# Reading a Minibinder Interface on an HK97 gp10 Family Phage Protein

A tryptophan sits on a strand near the beginning of our target, an HK97 gp10 family phage protein from bacteria, and offers a broad aromatic face to any partner. What should a 74-residue minibinder place against it and its neighbours?

The target sequence: MIQIVMQWNGQEVSKALEDEAWRLLMLATNIVRNHAIALCSKPAKRIRVRRTRDTSRGKKGSQYTIFRGSRPGEPPQVRRGFGRKSIDMELSRESLTTQLGVRRNAAYMAYLEVGTGRIRPRPWLLPALEMSQGQLRALRIR

The starting binder: ELDLEIYLRVGDRWRLVGSMRDRRAVRAALRSGDRAALERIAARWRARARRFARELGIDPSTVEVSEDLSWYLQ

The two are predicted to dock like this:
């Protein structure tokens, strides 16, 4: 499981201030979510290659397509968008908390973020937060 | 007073990665080399991380405080 959790924390405040804090929290969460979706939505590069010999799949000189995946340090590329479709939010007005991450069925997205013993990291969630910084700074309680 | 706190969760491990209130203070302290200010900020971050752990019913030792301040330098 991988998530960004954002929470307003502090002293008791007026109901009006709580409502505005909630609105800003929803905006902030959506800003980060939109960046995360965008990072995970770039198509894989298609490269056409010619067979250099006859194979069971084709004759010498025939072309086929391969997909070049992301490099370590780059966001993951998914061919059918399964990764980005798994990006989801949970919202709690009561605790002024939001959670942005992936569902259990996309646990591989967590492995891509931090890497494994065999897979170097391909972060997508923390970079989305970093890209959002200026927009989050612009949010104000009205 | 409210502060927006931001955590990263990976599995059962948690990392406090930012606070909107502290961003300017961290940047200023880094620019001036004010280590006492940085230590006070880190102490507040540790206190918040422990409160967050208690709120979720998790062992505080599974919650880290990031000492990588590069997030604040943007």
């Amino acid at each position: 499981m991988i998530q960004i959790v954002m929470q307003w924390n502090g002293q008791e405040v007026s109901k009006a201030l709580e409502d505005e804090a909630w609105r800003l929290l929803m905006l902030a969460t959506n800003i980060v979510r939109n960046h995360a979706i965008a990072l995970c939505s770039k198509p894989a590069k298609r490269i056409r290659v010619r067979r250099t010999r006859d194979t069971s799949r084709g004759k010498k000189g025939s072309q086929y397509t391969i997909f070049r995946g992301s490099r370590p340090g780059e966001p993951p590329q998914v061919r059918r968008g399964f990764g980005r479709k798994s990006i989801d939010m949970e919202l709690s007005r009561e605790s002024l908390t939001t959670q942005l991450g992936v569902r259990r069925n996309a646990a591989y997205m967590a492995y891509l973020e931090v890497g494994t013993g065999r897979i170097r990291p391909r972060p997508w969630l923390l970079p989305a937060l970093e890209m959002s910084q200026g927009q989050l700074r612009a949010l104000r309680i009205r | 007073e409210l502060d927006l706190e931001i955590y990263l969760r990976v599995g059962d491990r948690w990392r406090l990665v930012g606070s909107m209130r502290d961003r300017r203070a961290v940047r200023a302290a880094l620019r001036s080399g004010d280590r006492a200010a940085l230590e006070r900020i880190a102490a507040r971050w540790r206190a918040r991380a422990r409160r967050f752990a208690r709120e979720l019913g998790i062992d505080p030792s599974t919650v880290e405080v990031s000492e990588d301040l590069s997030w604040y330098l943007q």

Every structure and binding effect here is computed, and none is measured.

In the starting model, the binder's first strand runs alongside the target's opening strand, making backbone hydrogen bonds to target Gln3, Val5, Gln7 and Asn9. Binder Leu2 and Leu4 rest against that tryptophan, Trp8, while binder Trp71 lies on a target helix at Leu129, Glu130 and Gln133. Each trial modifies the running best, which begins as this design.

## 1. Arg9→Lys + Arg15→Tyr + Gly18→Tyr

What is the predicted binding consequence of Arg9→Lys + Arg15→Tyr + Gly18→Tyr? Improvement. Lys9 keeps arginine's backbone bond and packing with target Gln3 but lets go of Met1. Position 15 stays out of steady contact, and Tyr18 just grazes target Arg137. Elsewhere, binder Arg51 gains a hydrogen bond to target Asn9. No single substitution can claim the credit, and all three carry forward.

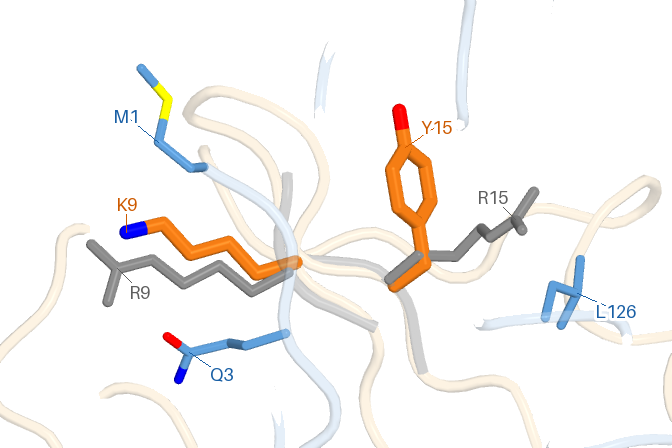
Arg9→Lys and Arg15→Tyr, with old side chains in gray, new ones in orange, and target Met1, Gln3 and Leu126 in blue. Throughout, dashed lines are the polar contacts of just the one model drawn; the text follows the consensus of the predictions, so the two can differ.

## 2. Tyr7→Lys + Lys9→Gln + Leu69→Lys + Leu73→Ser

Does Tyr7→Lys + Lys9→Gln + Leu69→Lys + Leu73→Ser gain or lose affinity? It is predicted to lose a great deal, and cannot be placed reliably on the target. Tyr7 and Lys9 normally pair with target Val5 and Gln3. Neither leucine has a lasting target contact, so polar replacements may instead unsettle the binder's own fold. The running best stands.

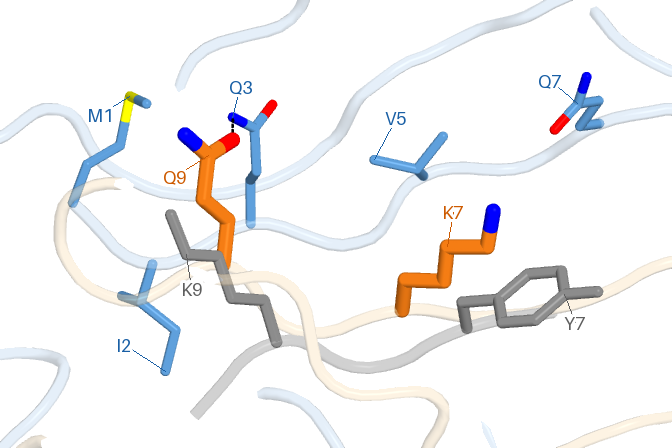
Lys9→Gln and Tyr7→Lys, with target Met1, Ile2, Gln3, Val5 and Gln7.

## 3. Glu5→Pro + Val10→His + Met20→Glu

Which binds more strongly, Glu5→Pro + Val10→His + Met20→Glu or the running best? The running best, by a wide predicted margin, so we keep it. The variant has no dependable bound arrangement. Glu5 pairs with target Gln7 through its backbone, and proline, lacking an amide hydrogen, plausibly disrupts that pairing. But Val10, which meets target Val114, changes too, as does Met20 near target Leu136.

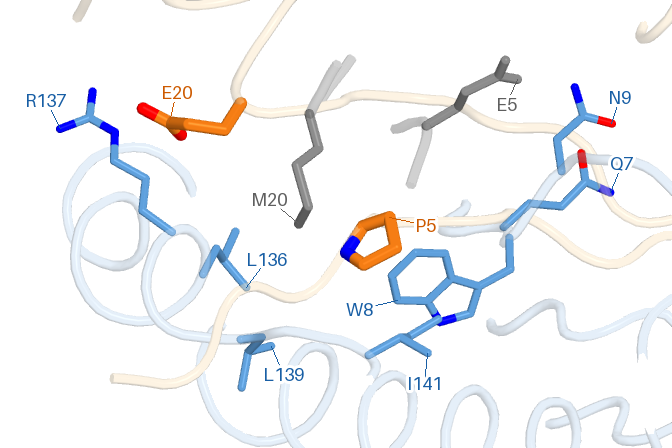
Glu5→Pro and Met20→Glu overlaid on the earlier design's pose, with target residues including Gln7, Trp8, Leu136 and Leu139.

## 4. Glu5→Ser + Lys9→Arg + Met20→Glu + Ser66→Pro

What should Glu5→Ser + Lys9→Arg + Met20→Glu + Ser66→Pro do to target engagement? Much weaker engagement is predicted, with no trustworthy complex to inspect. Arg9 merely restores the starting residue. Glu20 again brings charge to a position near target Leu136 and Leu139, a possible mismatch, though serine in the strand or proline in the loop could also matter. None is kept.

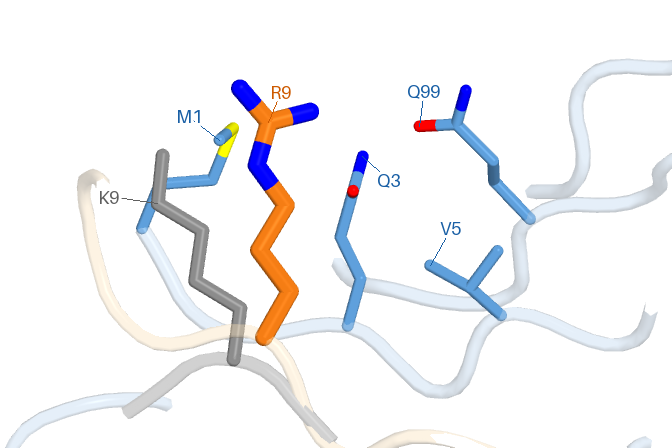
Lys9→Arg, with target Met1, Gln3, Val5 and Gln99.

## 5. Asp3→Ile

Plainly, does Asp3→Ile help or harm binding? Neither, really, in the prediction. Both residues make the same backbone bond to target Asn9, which may explain why such different side chains serve alike. Binder Val10 and Arg51 lose their contacts with target Val114 and Asn9 at no evident net cost. The running best is unchanged.

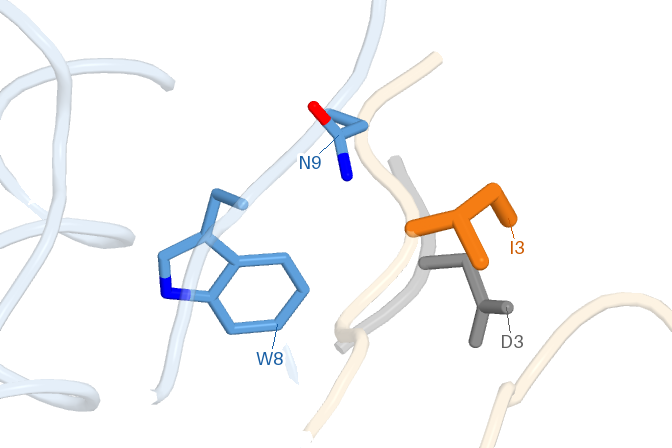
Asp3→Ile, with target Trp8 and Asn9.

## 6. Leu2→Met

Would Leu2→Met bind any differently from the running best? Yes, it is expected to bind more weakly, and its placement becomes uncertain. Leu2 nestles against target Trp8, Gly10 and Val13. Methionine is also hydrophobic, but unbranched and more flexible, so this patch seems to care about shape as well. Leucine stays.

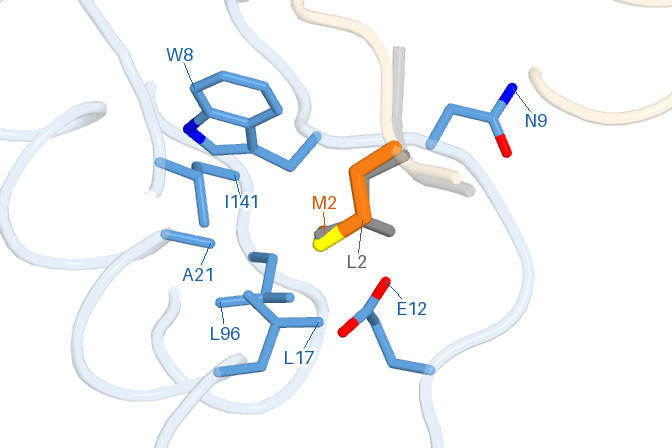
Leu2→Met, with target residues including Trp8, Leu17, Leu96 and Ile141.

## 7. Glu5→Asp + Tyr7→Phe + Val10→Ala + Arg23→Gln

What word describes predicted binding after Glu5→Asp + Tyr7→Phe + Val10→Ala + Arg23→Gln? Decline, and a steep one. These substitutions trim the residues facing target Gln7, Val5 and Val114, and replace the arginine lying against target Arg137. Without a reliable model of the new complex we cannot apportion blame, and the set is dropped.

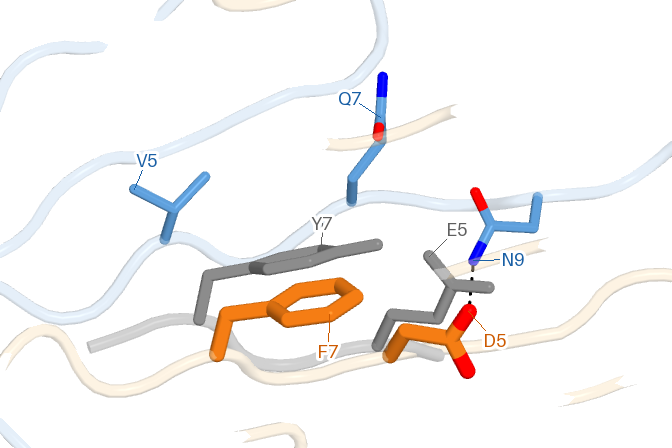
Glu5→Asp and Tyr7→Phe, with target Val5, Gln7 and Asn9.

## 8. Trp14→Leu

Does Trp14→Leu gain or lose affinity? It gains predicted affinity. Trp14, on the binder's second strand, leans on target Val5, whereas leucine has no lasting contact with the target. Binder Val10 and Arg51 shed contacts as well. The gain belongs to this lone substitution, yet the contacts do not explain it. Leu14 carries forward.

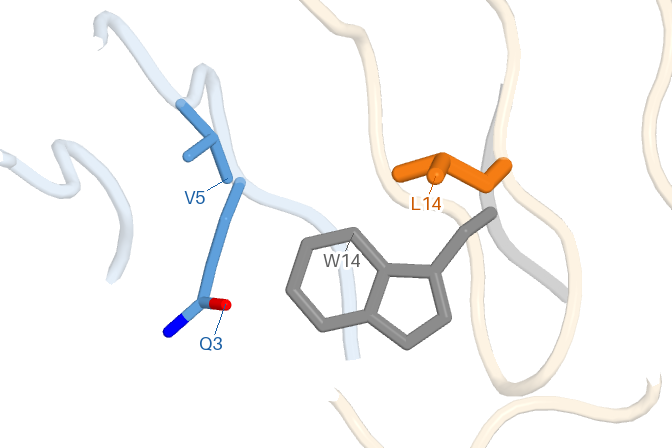
Trp14→Leu, with target Gln3 and Val5.

## 9. Glu5→Arg + Val17→Trp + Arg23→His

How does Glu5→Arg + Val17→Trp + Arg23→His rank against the running best? The running best is predicted to bind far more strongly, and remains. Arg5 holds the backbone pairing with target Gln7 but loses the hydrogen bond to Asn9. Trp17 gives up valine's faint touch on target Leu129, His23 still meets target Arg137, and binder Trp71 leaves target Leu136. Several losses may be adding up.

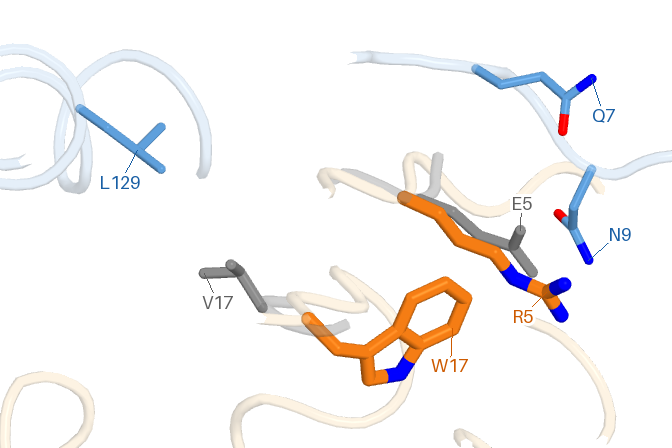
Glu5→Arg and Val17→Trp, with target Gln7, Asn9 and Leu129.

## 10. Arg23→Asn

What would you expect Arg23→Asn to do to engagement? The prediction is much weaker engagement. Binder Arg23 lies against target Arg137, so removing a like charge sounds attractive. Asparagine keeps that contact, but the binder shifts: its Arg27 now approaches Arg137, its Met20 leaves target Trp8, and its Trp71 leaves target Leu129. The long arginine may help set the binder's orientation, and it stays.

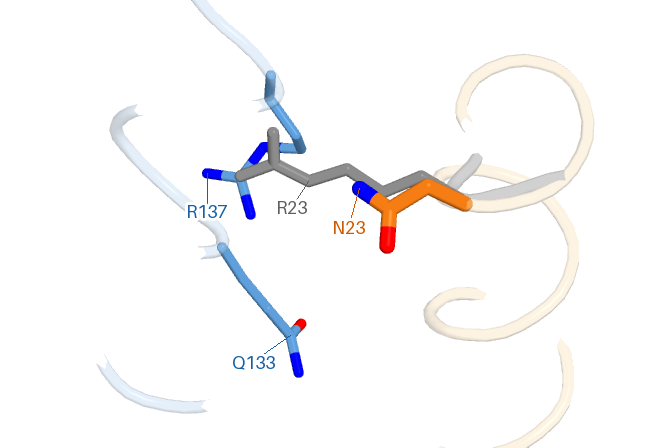
Arg23→Asn, with the old binder overlaid on the new pose beside target Gln133 and Arg137.

## 11. Glu1→Lys + Asp3→Ile + Glu5→Asp + Met20→Gly

Does Glu1→Lys + Asp3→Ile + Glu5→Asp + Met20→Gly help or harm? It helps predicted binding. Position 1 still only brushes the target, Ile3 keeps its backbone bond, and Asp5 preserves the hydrogen bonds to target Gln7 and Asn9. Gly20 surrenders packing against target Trp8, while binder Leu2 trades target Ile141 for Leu96 and binder Val17 settles onto target Leu129. Perhaps the surfaces seat better overall. All four carry forward.

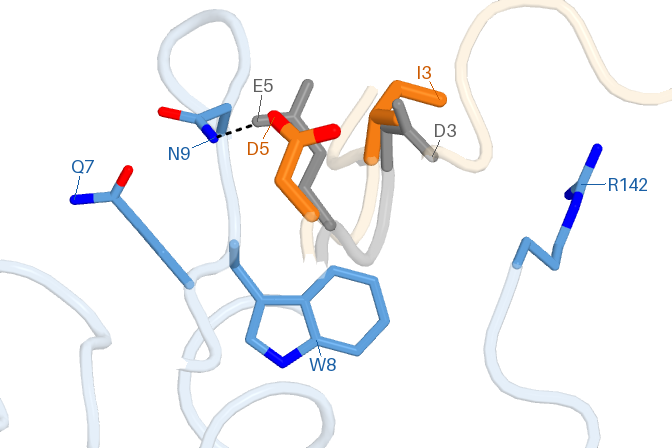
Glu5→Asp and Asp3→Ile, with target Gln7, Trp8, Asn9 and Arg142.

## 12. Val17→Leu + Glu64→Ser + Gln74→Lys

Would Val17→Leu + Glu64→Ser + Gln74→Lys bind any differently? Yes, more strongly, as modelled. Where Gln74 only skims target Arg137, Lys74 makes a backbone hydrogen bond to it and a salt bridge with target Glu130. Binder Trp71 gains target Arg142, and binder Leu8 gains target Leu126. Leu17 touches lightly, and position 64 has no steady contact. The charge pairing is a tempting explanation, though it is not isolated. All three are kept.

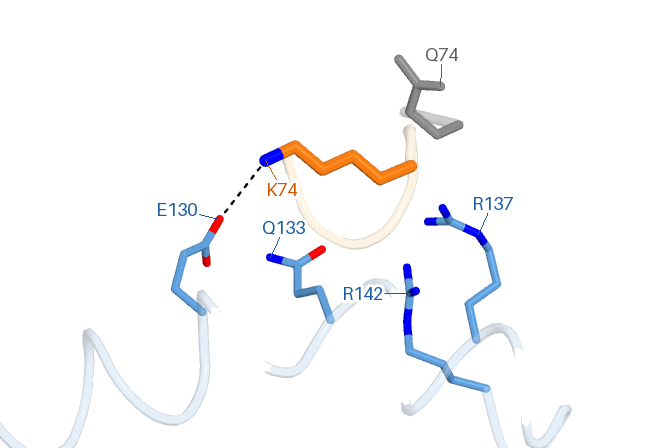
Gln74→Lys, with the old binder overlaid on the new pose beside target Glu130, Gln133, Arg137 and Arg142.

## 13. Lys1→Arg + Leu8→Tyr + Tyr18→His + Lys74→Leu

In brief, what follows from Lys1→Arg + Leu8→Tyr + Tyr18→His + Lys74→Leu? A large predicted decline in binding. Arg1 remains peripheral, and Tyr8 actually adds contacts, including a hydrogen bond to target Glu113. However, His18 loses target Arg142, and Leu74 swaps the salt bridge and hydrogen bond for packing against target Leu136. Those losses may outweigh the additions. Nothing carries forward.

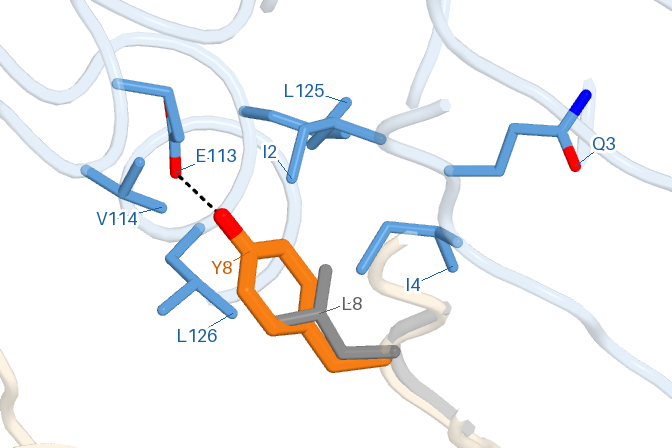
Leu8→Tyr, with target residues including Ile2, Ile4, Glu113 and Leu126.

## 14. Leu2→Asn

Is affinity gained or lost with Leu2→Asn? Lost, heavily, according to the prediction, and no convincing complex emerges. A small polar amide is probably a poor partner for target Trp8 and Val13. Recall that methionine, which stays hydrophobic, brings a milder setback against its own reference. We keep Leu2.

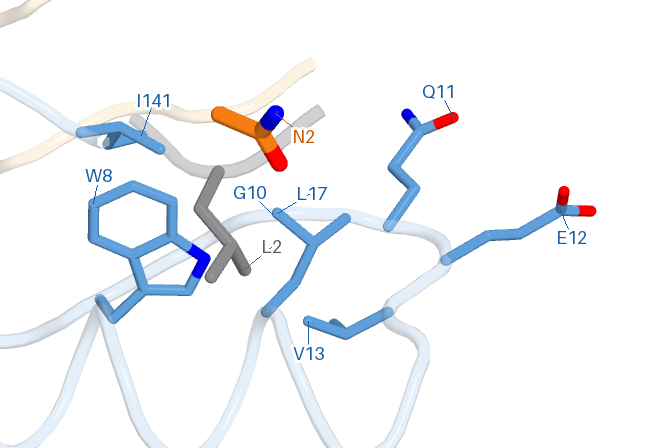
Leu2→Asn, with target residues including Trp8, Gly10 and Val13.

## 15. Asp5→Leu + Lys9→Asn + Val10→Leu

Which is stronger, Asp5→Leu + Lys9→Asn + Val10→Leu or the running best? The running best keeps its place, with far stronger computed binding. The variant's position is unresolved. Leucine's side chain cannot hydrogen-bond to target Asn9, while the other substitutions alter residues resting on target Val5 and Ile2. Any of these could disturb the paired strands.

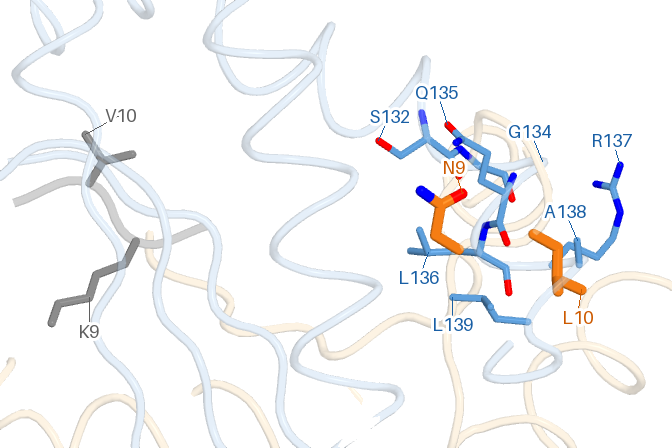
Lys9→Asn and Val10→Leu overlaid on the earlier design's pose, with target Ser132 through Leu139.

## 16. Asp5→Leu + Tyr18→Gly + Phe52→Val

What happens to engagement with Asp5→Leu + Tyr18→Gly + Phe52→Val? It is expected to weaken greatly, and the bound arrangement is unclear. In the running best, Asp5 bonds to target Asn9, Tyr18 lies against target Arg142, and Phe52 covers target Val5 and Gln7. Removing a polar partner and both rings plausibly strips support from several places, and the variant is set aside.

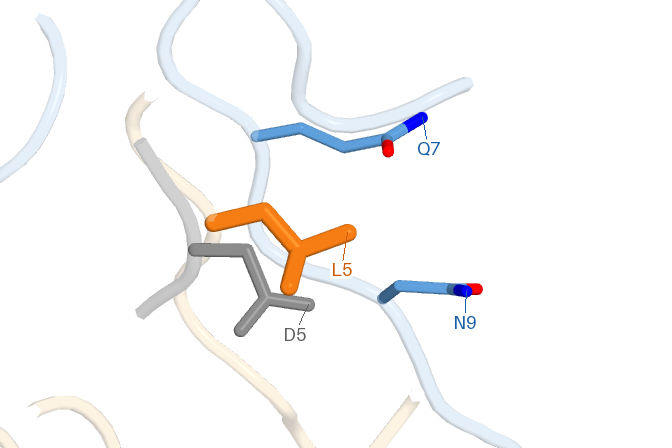
Asp5→Leu, with target Gln7 and Asn9.

## 17. Lys1→Ser + Leu8→Met + Lys74→Tyr

Is Lys1→Ser + Leu8→Met + Lys74→Tyr a help or a harm? It harms predicted binding considerably. Ser1 gains a backbone bond to target Gln11, and Met8 adds target Ile4. But Tyr74 loses lysine's contacts, and binder Tyr18 and Phe52 lose their packing. Once more, a setback accompanies loss of the bridge to target Glu130, which is suggestive without being proof. The running best holds.

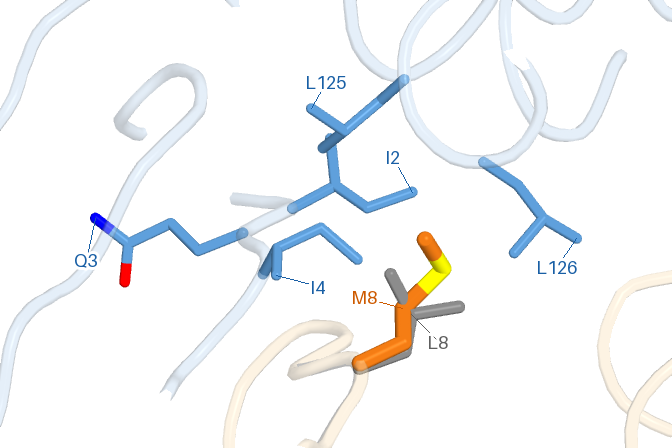
Leu8→Met, with target Ile2, Gln3, Ile4, Leu125 and Leu126.

## 18. Leu4→Trp + Asp5→Glu + Phe52→Asp

Would Leu4→Trp + Asp5→Glu + Phe52→Asp change binding? Yes, it is predicted to be far weaker, with no secure placement. Glu5 serves in earlier designs, so suspicion falls on the others. Tryptophan may crowd leucine's space beside target Trp8 and Ile141, and Asp52 puts a charge where a ring covers target Val5. None is adopted.

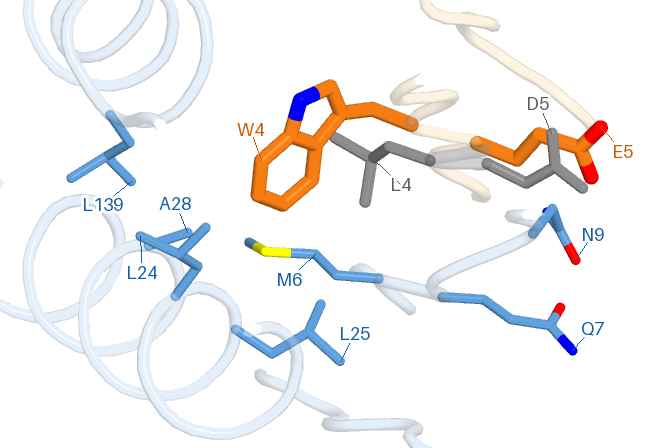
Leu4→Trp and Asp5→Glu, with target residues including Met6, Gln7, Asn9 and Leu25.

## 19. Tyr18→Phe + Arg48→Asn + Glu55→Gly

What word fits predicted binding for Tyr18→Phe + Arg48→Asn + Glu55→Gly? Decline, by a long way. Phe18 loses tyrosine's contact with target Arg142, and binder Trp71 loses its hydrogen bond there and its packing against target Leu136. Positions 48 and 55 have little or no target contact, but asparagine and glycine could destabilize their helix, so we cannot single out the missing hydroxyl. The set is discarded.

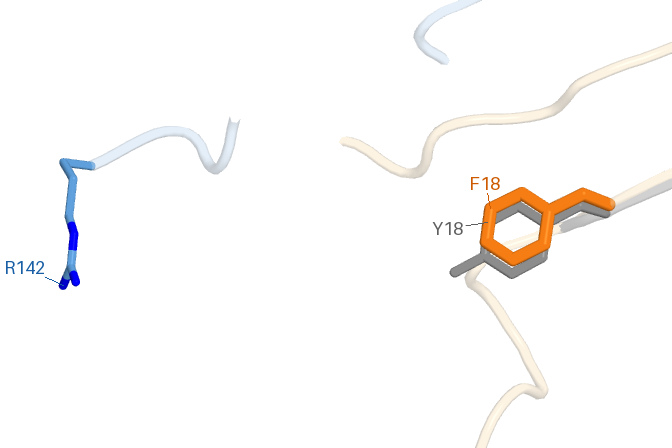
Tyr18→Phe, with target Arg142.

## What does this target want?

The overall best is the design from trial 12, predicted to bind far better than the start, with a confidently modelled interface. It carries Glu1→Lys + Asp3→Ile + Glu5→Asp + Arg9→Lys + Trp14→Leu + Arg15→Tyr + Val17→Leu + Gly18→Tyr + Met20→Gly + Glu64→Ser + Gln74→Lys.

Its sequence: KLILDIYLKVGDRLYLLYSGRDRRAVRAALRSGDRAALERIAARWRARARRFARELGIDPSTVSVSEDLSWYLK

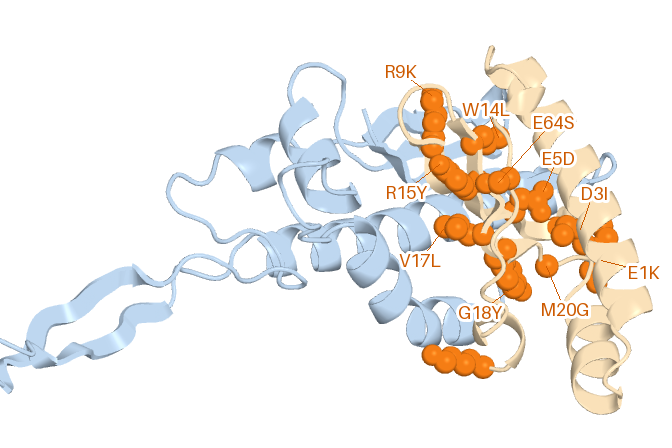
The whole final complex, with the target in pale blue, the binder in pale orange and side chains that differ from the start as orange spheres.

The predictions favor a binder strand whose positions 3, 5, 7, 9 and 11 pair through the backbone with target Asn9, Gln7, Val5, Gln3 and Met1. Hydrophobic side chains alternate with them: binder Leu2 and Leu4 against target Trp8, Ile6 against target Met6, and Leu8 and Val10 against target Ile2. Of these, Leu2 has the most direct support. Position 3 accepts aspartate or isoleucine, while the favored designs keep an acidic residue at position 5, near target Asn9.

Around that strand, they favor binder Phe52 over target Val5 and Gln7, Tyr18 against target Arg142, Trp71 across target Leu129, Gln133, Leu136 and Arg142, and a positive Lys74 opposite target Glu130, although none is tested alone. Single substitutions support leucine over tryptophan at binder position 14 and arginine over asparagine at 23.

And what should you avoid? The predictions discourage replacing binder Leu2, especially with a polar residue, and removing Arg23 merely because a like charge sits nearby. Less directly, they discourage proline in the pairing strand, stripping away the rings at 18 and 52, and giving up the salt bridge for extra contacts elsewhere.